The target is the beta subunit of the restriction enzyme BgcI from Streptococcus mitis, or possibly one domain of it. The site is made mostly of loops, with small contributions from strands and a helix.

Target sequence: MKNRKWKEFRLAELFQVKRGKRLVESSRIAGMRPFITAGFHNSGIASFIANSEQEIFPKNTITIDMFANAFYRNYSYSAEDNILVLINDDISENCKLFITSVFDNANQFSYGKQYRLGNFKRQKIMLPVTNYGTPDWAFMEEYVQIKLNKIKSRLPIDFLDQIK

The binder is a 117-residue nanobody, which starts as: QVQLAESGGGLVQPGGSLRLSCSASGGTSSLEIMGWYRQAPGKQRELVASILLYNGGITNYADSVKGRFTISRDNVEKRVYLEMNNLKPEDTAVYYCNAANFYNQYWGQGTQVTVSS

Here is the predicted structure of the unmutated complex.
């Protein structure tokens, strides 16, 4: 990060937030739509559903589960009620990947102490800043693109699907 | 408009194998998931297998085909394969390729798979 200045930003000032809706396992109809629940396994994809009553969230969003695991979503999905969905169409994919990578609260939360909407509203993250003290979106974009290009030159093609 | 083309169906004896292929063309950059459904006469169309086109290619299978069928994809193109092993008479159906995103689903014309002595 080349001695660049960093500043705290409120996550709630960067993203609109929505919540998923409870869908117990016995009510899930098999389909092709990813269904997100809390946990790290398969990026939180617990099953694939077709339930029409579930809200479908668009790609290019971030989810935060009750353990404070954050995942960038480059596909549409539905989510359980303990999943927060962060939305801002003006922030690029690479900048969202950057934000997801600097978000780290997983060790502070458990079944007994869950990450909820109140935690999101108080959440701050450290981001690189311009000379004017605003988030340096151009730097974050370029940083992630350079990382992606290095990964492409070294890795099997299946890892590239994880990013794009 | 996305178009799907299936191939690989046919007649096979019980215990045999087939490999289905599905290619997507026309506006495919928006596709998020591809997979296979099947429909036997007098039955509802049912999901067989699907694969997410992002995130390392996470797969999903119907319980009735787990361990016998494998879905995979071409890393570069919007193409998927269904490798069907140890086929049983109850696998007889028209198999349809399906592709989807947030807004739309697209269906192929179907390919017949018949498992018979």
């Amino acid at each position: 990060m080349k001695n660049r200045k960093w500043k705290e930003f409120r996550l709630a000032e960067l993203f609109q937030v929505k919540r998923g809706k409870r869908l117990v396992e016995s009510s899930r109809i098999a389909g092709m739509r990813p269904f997100i629940t809390a946990g790290f396994h398969n990026s939180g994809i617990a099953s694939f559903i077709a339930n029409s009553e579930q809200e479908i969230f668009p790609k290019n969003t971030i989810t935060i589960d009750m353990f404070a695991n954050a995942f960038y979503r480059n596909y549409s999905y539905s989510a359980e009620d303990n999943i927060l969905v962060l939305i801002n169409d003006d922030i690029s994919e690479n900048c969202k990947l950057f934000i997801t990578s600097v978000f780290d609260n997983a060790n502070q939360f458990s079944y007994g102490k869950q990450y909820r909407l109140g935690n999101f509203k108080r959440q701050k993250i450290m981001l690189p800043v311009t000379n004017y003290g605003t988030p340096d979106w151009a730097f974050m974009e370029e940083y992630v693109q350079i990382k992606l290009n290095k990964i492409k030159s070294r890795l099997p093609i299946d890892f590239l699907d994880q990013i794009k | 408009q996305v178009q799907l083309a299936e191939s690989g169906g046919g007649l096979v004896q019980p215990g045999g194998s087939l490999r289905l292929s599905c290619s997507a063309s026309g506006g495919t950059s928006s596709l998020e998931i591809m997979g296979w459904y099947r429909q036997a006469p007098g039955k509802q169309r049912e999901l067989v297998a699907s694969i997410l086109l992002y995130n390392g290619g996470i797969t999903n299978y119907a319980d009735s085909v787990k361990g016998r069928f494998t879905i995979s994809r071409d890393n570069v193109e919007k193409r998927v394969y269904l490798e069907m092993n140890n086929l049983k008479p109850e696998d007889t159906a028209v198999y349809y390729c399906n592709a989807a995103n947030f807004y739309n689903q697209y269906w192929g014309q179907g390919t017949q798979v018949t498992v018979s002595s």

Numbering runs sequentially along each chain and follows no antibody scheme. The site includes the target's Met32, Phe48, Ile56 to Pro58 and Asn74 to Ser76. Every structure here, and every verdict on whether a mutation helps or hurts binding, is computed rather than measured. Each trial modifies the best design so far and is compared with it.

Is binding lost with I58S, in the binder's CDR2?

Prediction: Yes, modelled binding declines. Ile58 rests against the target's Phe48, whereas serine gives up that contact and hydrogen-bonds to the target's Asn42. The new bond apparently does not repay the loss of nonpolar contact with an aromatic ring.

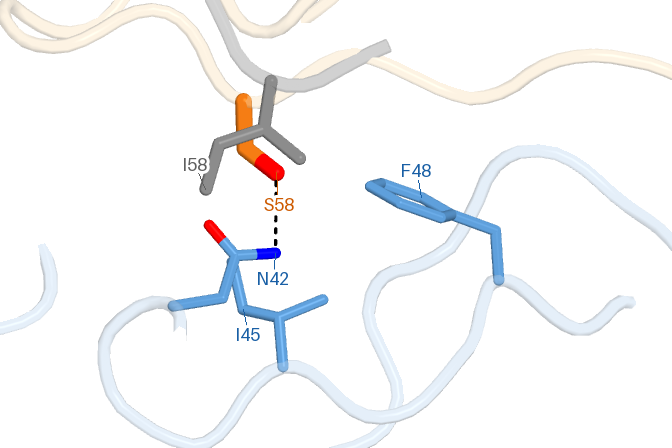
I58S beside target Asn42, Ile45 and Phe48, with the old side chain gray, the new one orange and target residues blue. Throughout, dashed lines are the polar contacts of just the one model drawn; the description keeps to bonds found in a majority of the models.

Does E32F, in CDR1, leave binding intact?

Prediction: No, it severely impairs computed binding. Glu32 lies against the target's Tyr75 and Ser76, hydrogen-bonding to both the backbone and the side chain of Ser76. Phenylalanine can make neither bond, which may be why the variant has no reliable placement on the target.

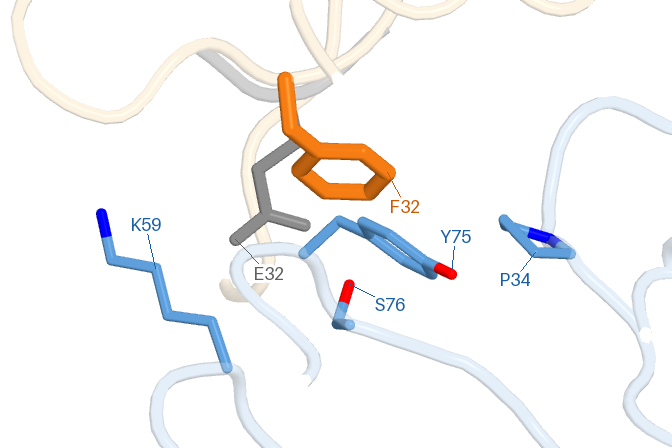
E32F laid onto the earlier design's pose, with target Pro34, Lys59, Tyr75 and Ser76.

Can F102I, in CDR3, be regarded as beneficial for engaging the target?

Prediction: No, it is predicted to be detrimental. Phe102 covers the target's Ile56, Phe57, Pro58 and Ser76. Isoleucine is also hydrophobic but no longer touches Phe57, suggesting that reach matters here.

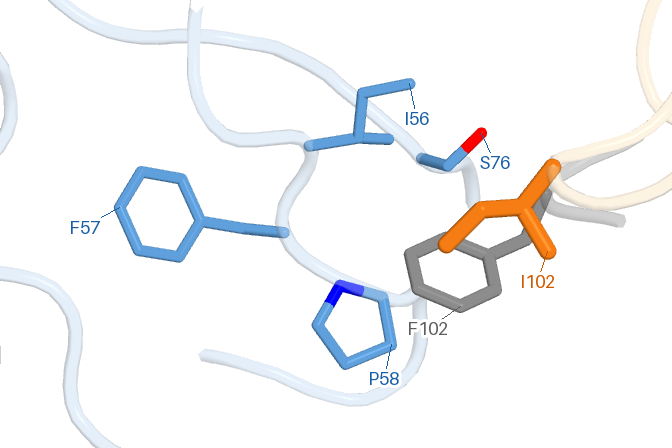
F102I with target Ile56, Phe57, Pro58 and Ser76.

Does E32S reduce the binder's predicted affinity for the target?

Prediction: Yes, expected affinity drops sharply. No convincing complex emerges. Serine can form hydrogen bonds, but it is uncharged and probably too short to replace those that Glu32 makes with the target's Ser76. Both a large ring and a small polar group fare badly here, which points to the carboxylate and its reach.

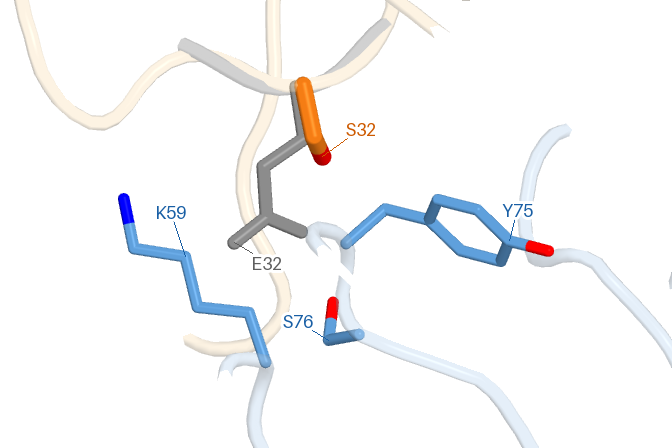
E32S superimposed on the earlier design's pose, with target Lys59, Tyr75 and Ser76.

Is binding lost with L53R, in CDR2?

Prediction: Yes, computed binding weakens. Neither leucine nor arginine touches the target consistently from this position, so the contacts do not explain the result.

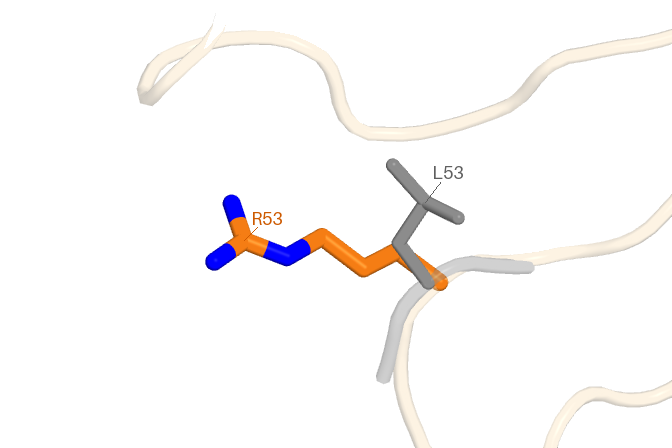
L53R, with no target residue near enough to be drawn.

Does F102N leave binding intact?

Prediction: No, modelled binding suffers greatly. The binder can no longer be placed with confidence. A short, polar amide is likely a poor substitute for the ring that spans the target's Ile56, Phe57 and Pro58.

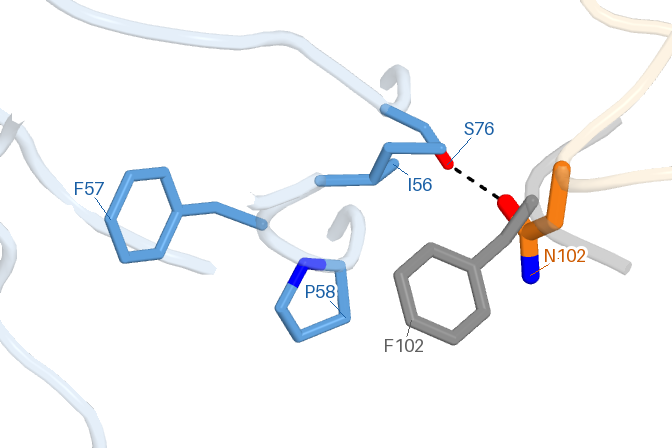
F102N with target Ile56, Phe57, Pro58 and Ser76.

Can Y54M, in CDR2, be counted as beneficial?

Prediction: Yes, it benefits predicted binding. Tyr54 contacts the target's Asn74 and Tyr75, while methionine keeps only Tyr75 in this model. A slimmer side chain may fit more easily, though the contacts alone do not account for the gain. Y54M is carried forward.

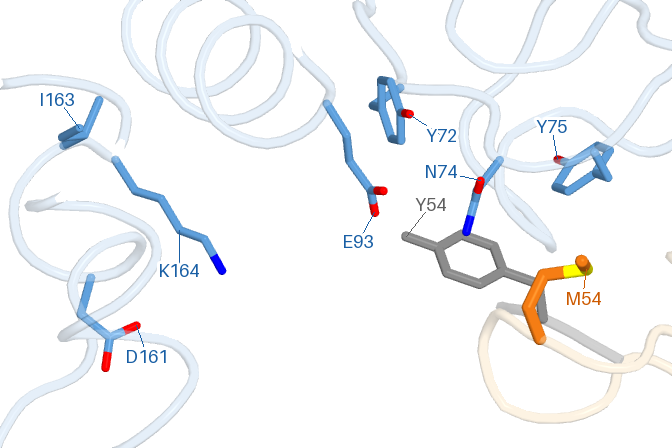
Y54M with nearby target residues, including Tyr72, Asn74, Tyr75 and Asp161.

Does F102R reduce the binder's modelled affinity?

Prediction: No, it is expected to raise it. Arginine keeps the ring's contacts with the target's Ile56, Phe57, Pro58 and Ser76, and adds a hydrogen bond to the backbone of Ile56. Its long stem plausibly supplies the packing while its guanidinium tip donates the bond. F102R joins Y54M in the best design so far.

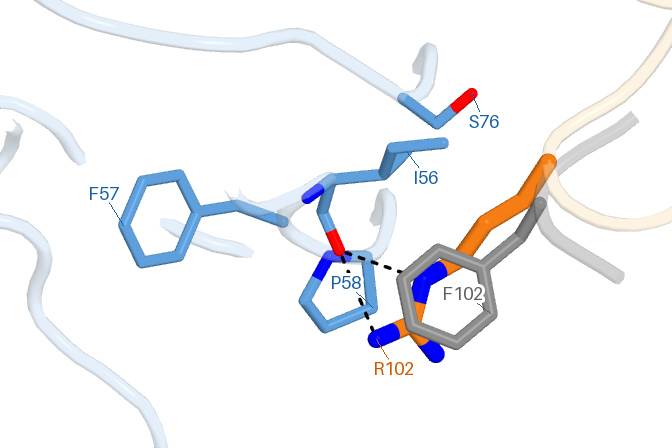
F102R with target Ile56, Phe57, Pro58 and Ser76.

Is binding lost with R102S?

Prediction: Yes, predicted binding falls steeply. Serine touches the target's Arg33, Ile56 and Ser76 and forms hydrogen bonds with Ser76. However, it loses Phe57, Pro58 and the bond to the Ile56 backbone. New polar contacts seem unable to compensate for leaving that nonpolar patch uncovered.

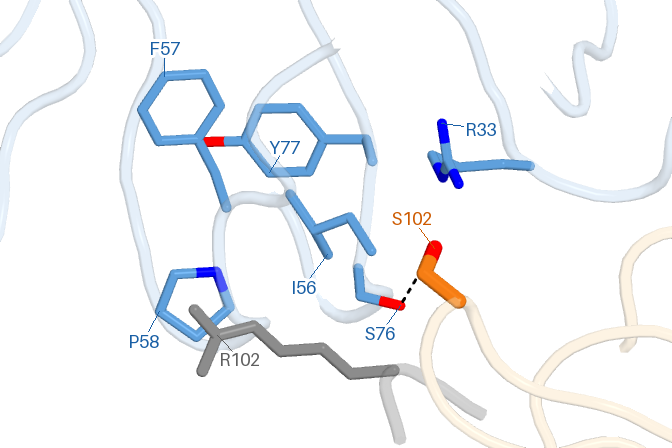
R102S with target Arg33, Ile56, Phe57, Pro58, Ser76 and Tyr77.

Do M54D and N55P, made together in CDR2, leave binding intact?

Prediction: Yes, and they improve computed binding. In the best design so far, Met54 touches the target's Asn74 and Tyr75. Its neighbor Asn55 also meets Tyr75, hydrogen-bonds to Asn74 and shares a backbone hydrogen bond with the target's Asp161. Afterward, Asp54 keeps Tyr75, Pro55 only grazes Asn74, and the binder's Leu52 gains contact with the target's Pro34.

Proline restricts the backbone and might settle the loop into a useful shape, but neither mutation can be credited separately. Both are carried forward.

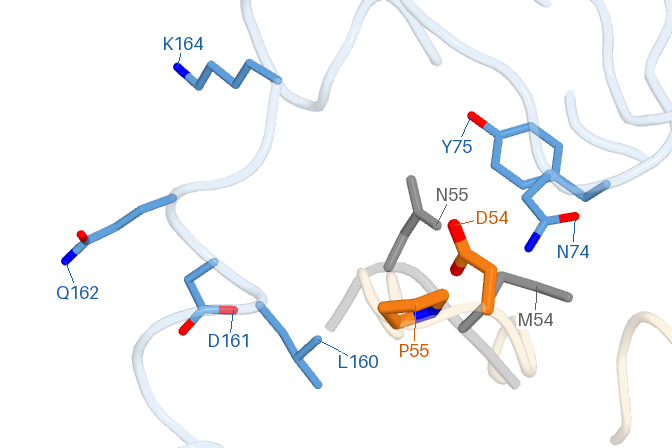
M54D and N55P with nearby target residues, including Asn74, Tyr75 and Asp161.

Can L52I in CDR2, paired with R102Y, be regarded as beneficial?

Prediction: No, the pair makes little difference to modelled binding and is not kept. Ile52 meets the target's Pro34, Phe48 and Tyr75, just as leucine does. Tyr102 lacks arginine's hydrogen bond but still covers the target's Ile56, Phe57, Pro58 and Ser76, consistent with a preference for large side chains there.

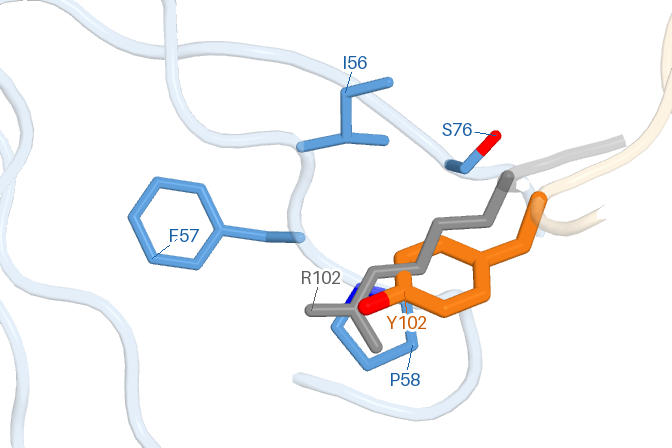
R102Y with target Ile56, Phe57, Pro58 and Ser76.

Do S50D and T59I, both in CDR2, reduce predicted affinity?

Prediction: Yes, they are expected to reduce it greatly. Ser50 sits against the target's Met32, and Thr59 just brushes the target's Phe48. With both mutated, there is no dependable bound arrangement. Burying a charge beside methionine could be costly, but this trial cannot separate that from the effect of T59I.

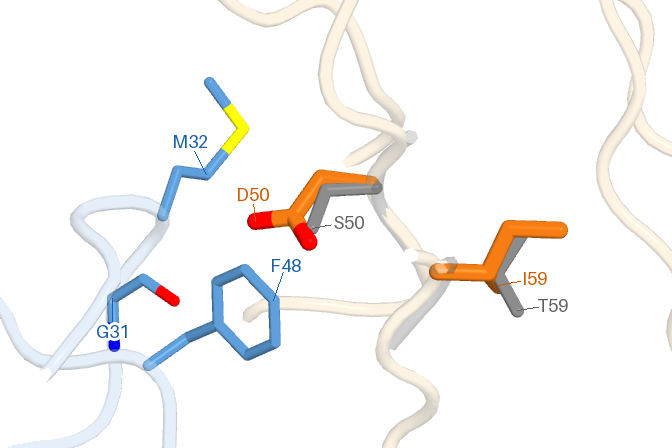
S50D and T59I laid onto the earlier design's pose, with target Gly31, Met32 and Phe48.

Is binding lost with L52R and R102N together?

Prediction: Yes, computed binding declines drastically. The binder's position becomes uncertain. Asparagine, which already fares badly at 102 in the starting design, probably cannot cover the target's Ile56 to Pro58 as arginine does. L52R puts a charge where leucine meets the target's Pro34, Phe48 and Tyr75, although its share of the damage is unknown.

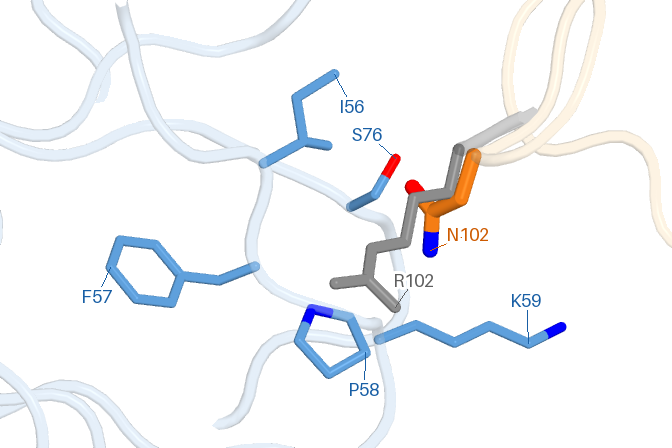
R102N superimposed on the earlier design's pose, with target Ile56, Phe57, Pro58, Lys59 and Ser76.

Does I33R, in CDR1, leave binding intact?

Prediction: Yes, predicted binding is essentially untouched. The binder's Ile33 leans on the target's Met32 and Phe48. Arginine keeps Met32 and loses Phe48, but reaches the target's Arg33 and hydrogen-bonds to its Ser76. The gains and losses appear to cancel, and Ile33 stays.

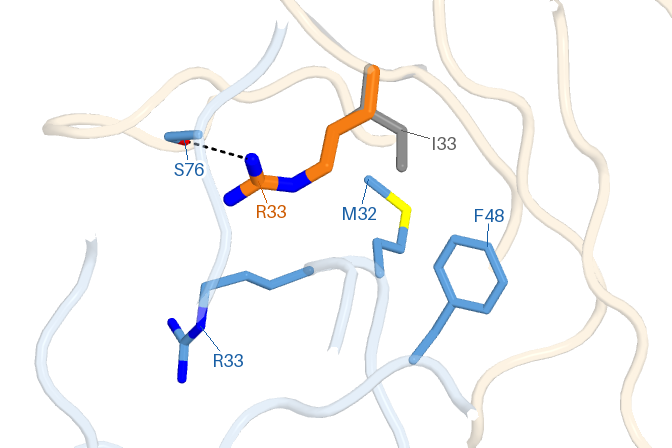
I33R with target Met32, Arg33, Phe48 and Ser76.

Can L52I on its own be considered beneficial?

Prediction: No, it is inconsequential for modelled binding. Both isomers nestle against the target's Pro34, Phe48 and Tyr75, so this spot seems indifferent to where the side chain branches. That also suggests R102Y is roughly neutral in the earlier pair. Leu52 is retained.

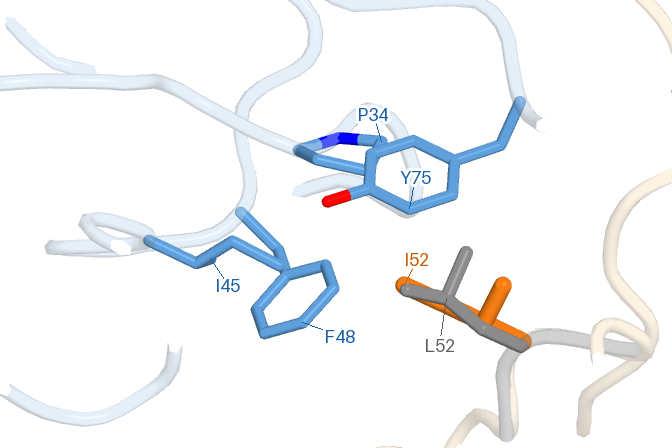
L52I with target Pro34, Ile45, Phe48 and Tyr75.

Does P55M reduce the binder's expected affinity?

Prediction: No, computed affinity stays about the same. Methionine trades proline's faint touch on the target's Asn74 for contact with its Leu148. Since a flexible residue does about as well, proline's rigidity is probably not essential. The mutation is not adopted.

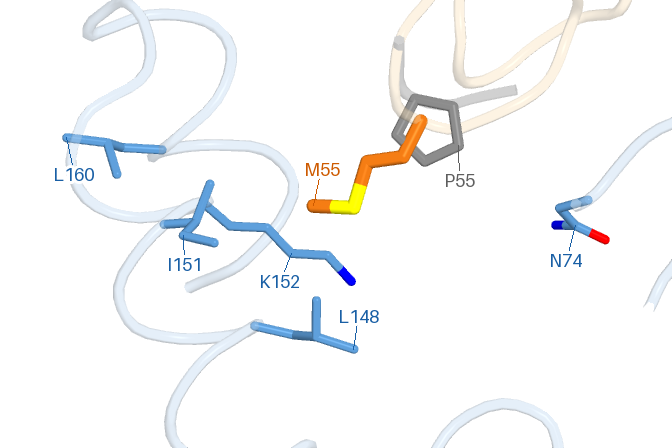
P55M with target Asn74, Leu148, Ile151, Lys152 and Leu160.

The best design overall carries Y54D, N55P and F102R relative to the start. It is predicted to bind far better than the starting nanobody, and its interface is modelled with confidence.

Final sequence: QVQLAESGGGLVQPGGSLRLSCSASGGTSSLEIMGWYRQAPGKQRELVASILLDPGGITNYADSVKGRFTISRDNVEKRVYLEMNNLKPEDTAVYYCNAANRYNQYWGQGTQVTVSS

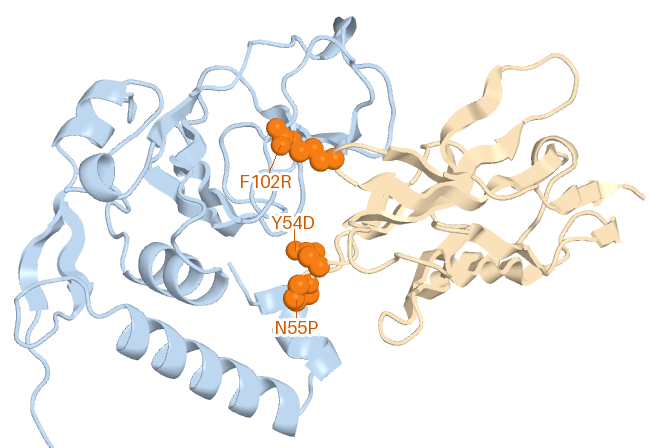
The whole final complex, with the target pale blue, the binder pale orange and the side chains that differ from the start as orange spheres.

Against this target, the predictions favor glutamate at binder position 32, hydrogen-bonded to the target's Ser76, and a long or aromatic side chain at 102 that covers the target's Ile56, Phe57 and Pro58. Arginine does this while also bonding to the backbone, and tyrosine looks comparable.

They also favor isoleucine at 58 and leucine or isoleucine at 52, both against the target's Phe48. The binder's Ile33, Tyr37, Leu47, Ser50 and Asn98 surround the target's Met32, though of these only Ile33 is tested alone, and it tolerates arginine. At 54, methionine is preferred to tyrosine, and aspartate does better still when paired with proline at 55, where methionine also serves.

The predictions argue against phenylalanine or serine at 32, shorter side chains at 102, serine at 58, arginine at 53, and the pairs S50D with T59I and L52R with R102N. They favor a new hydrogen bond most clearly when the existing nonpolar packing is kept.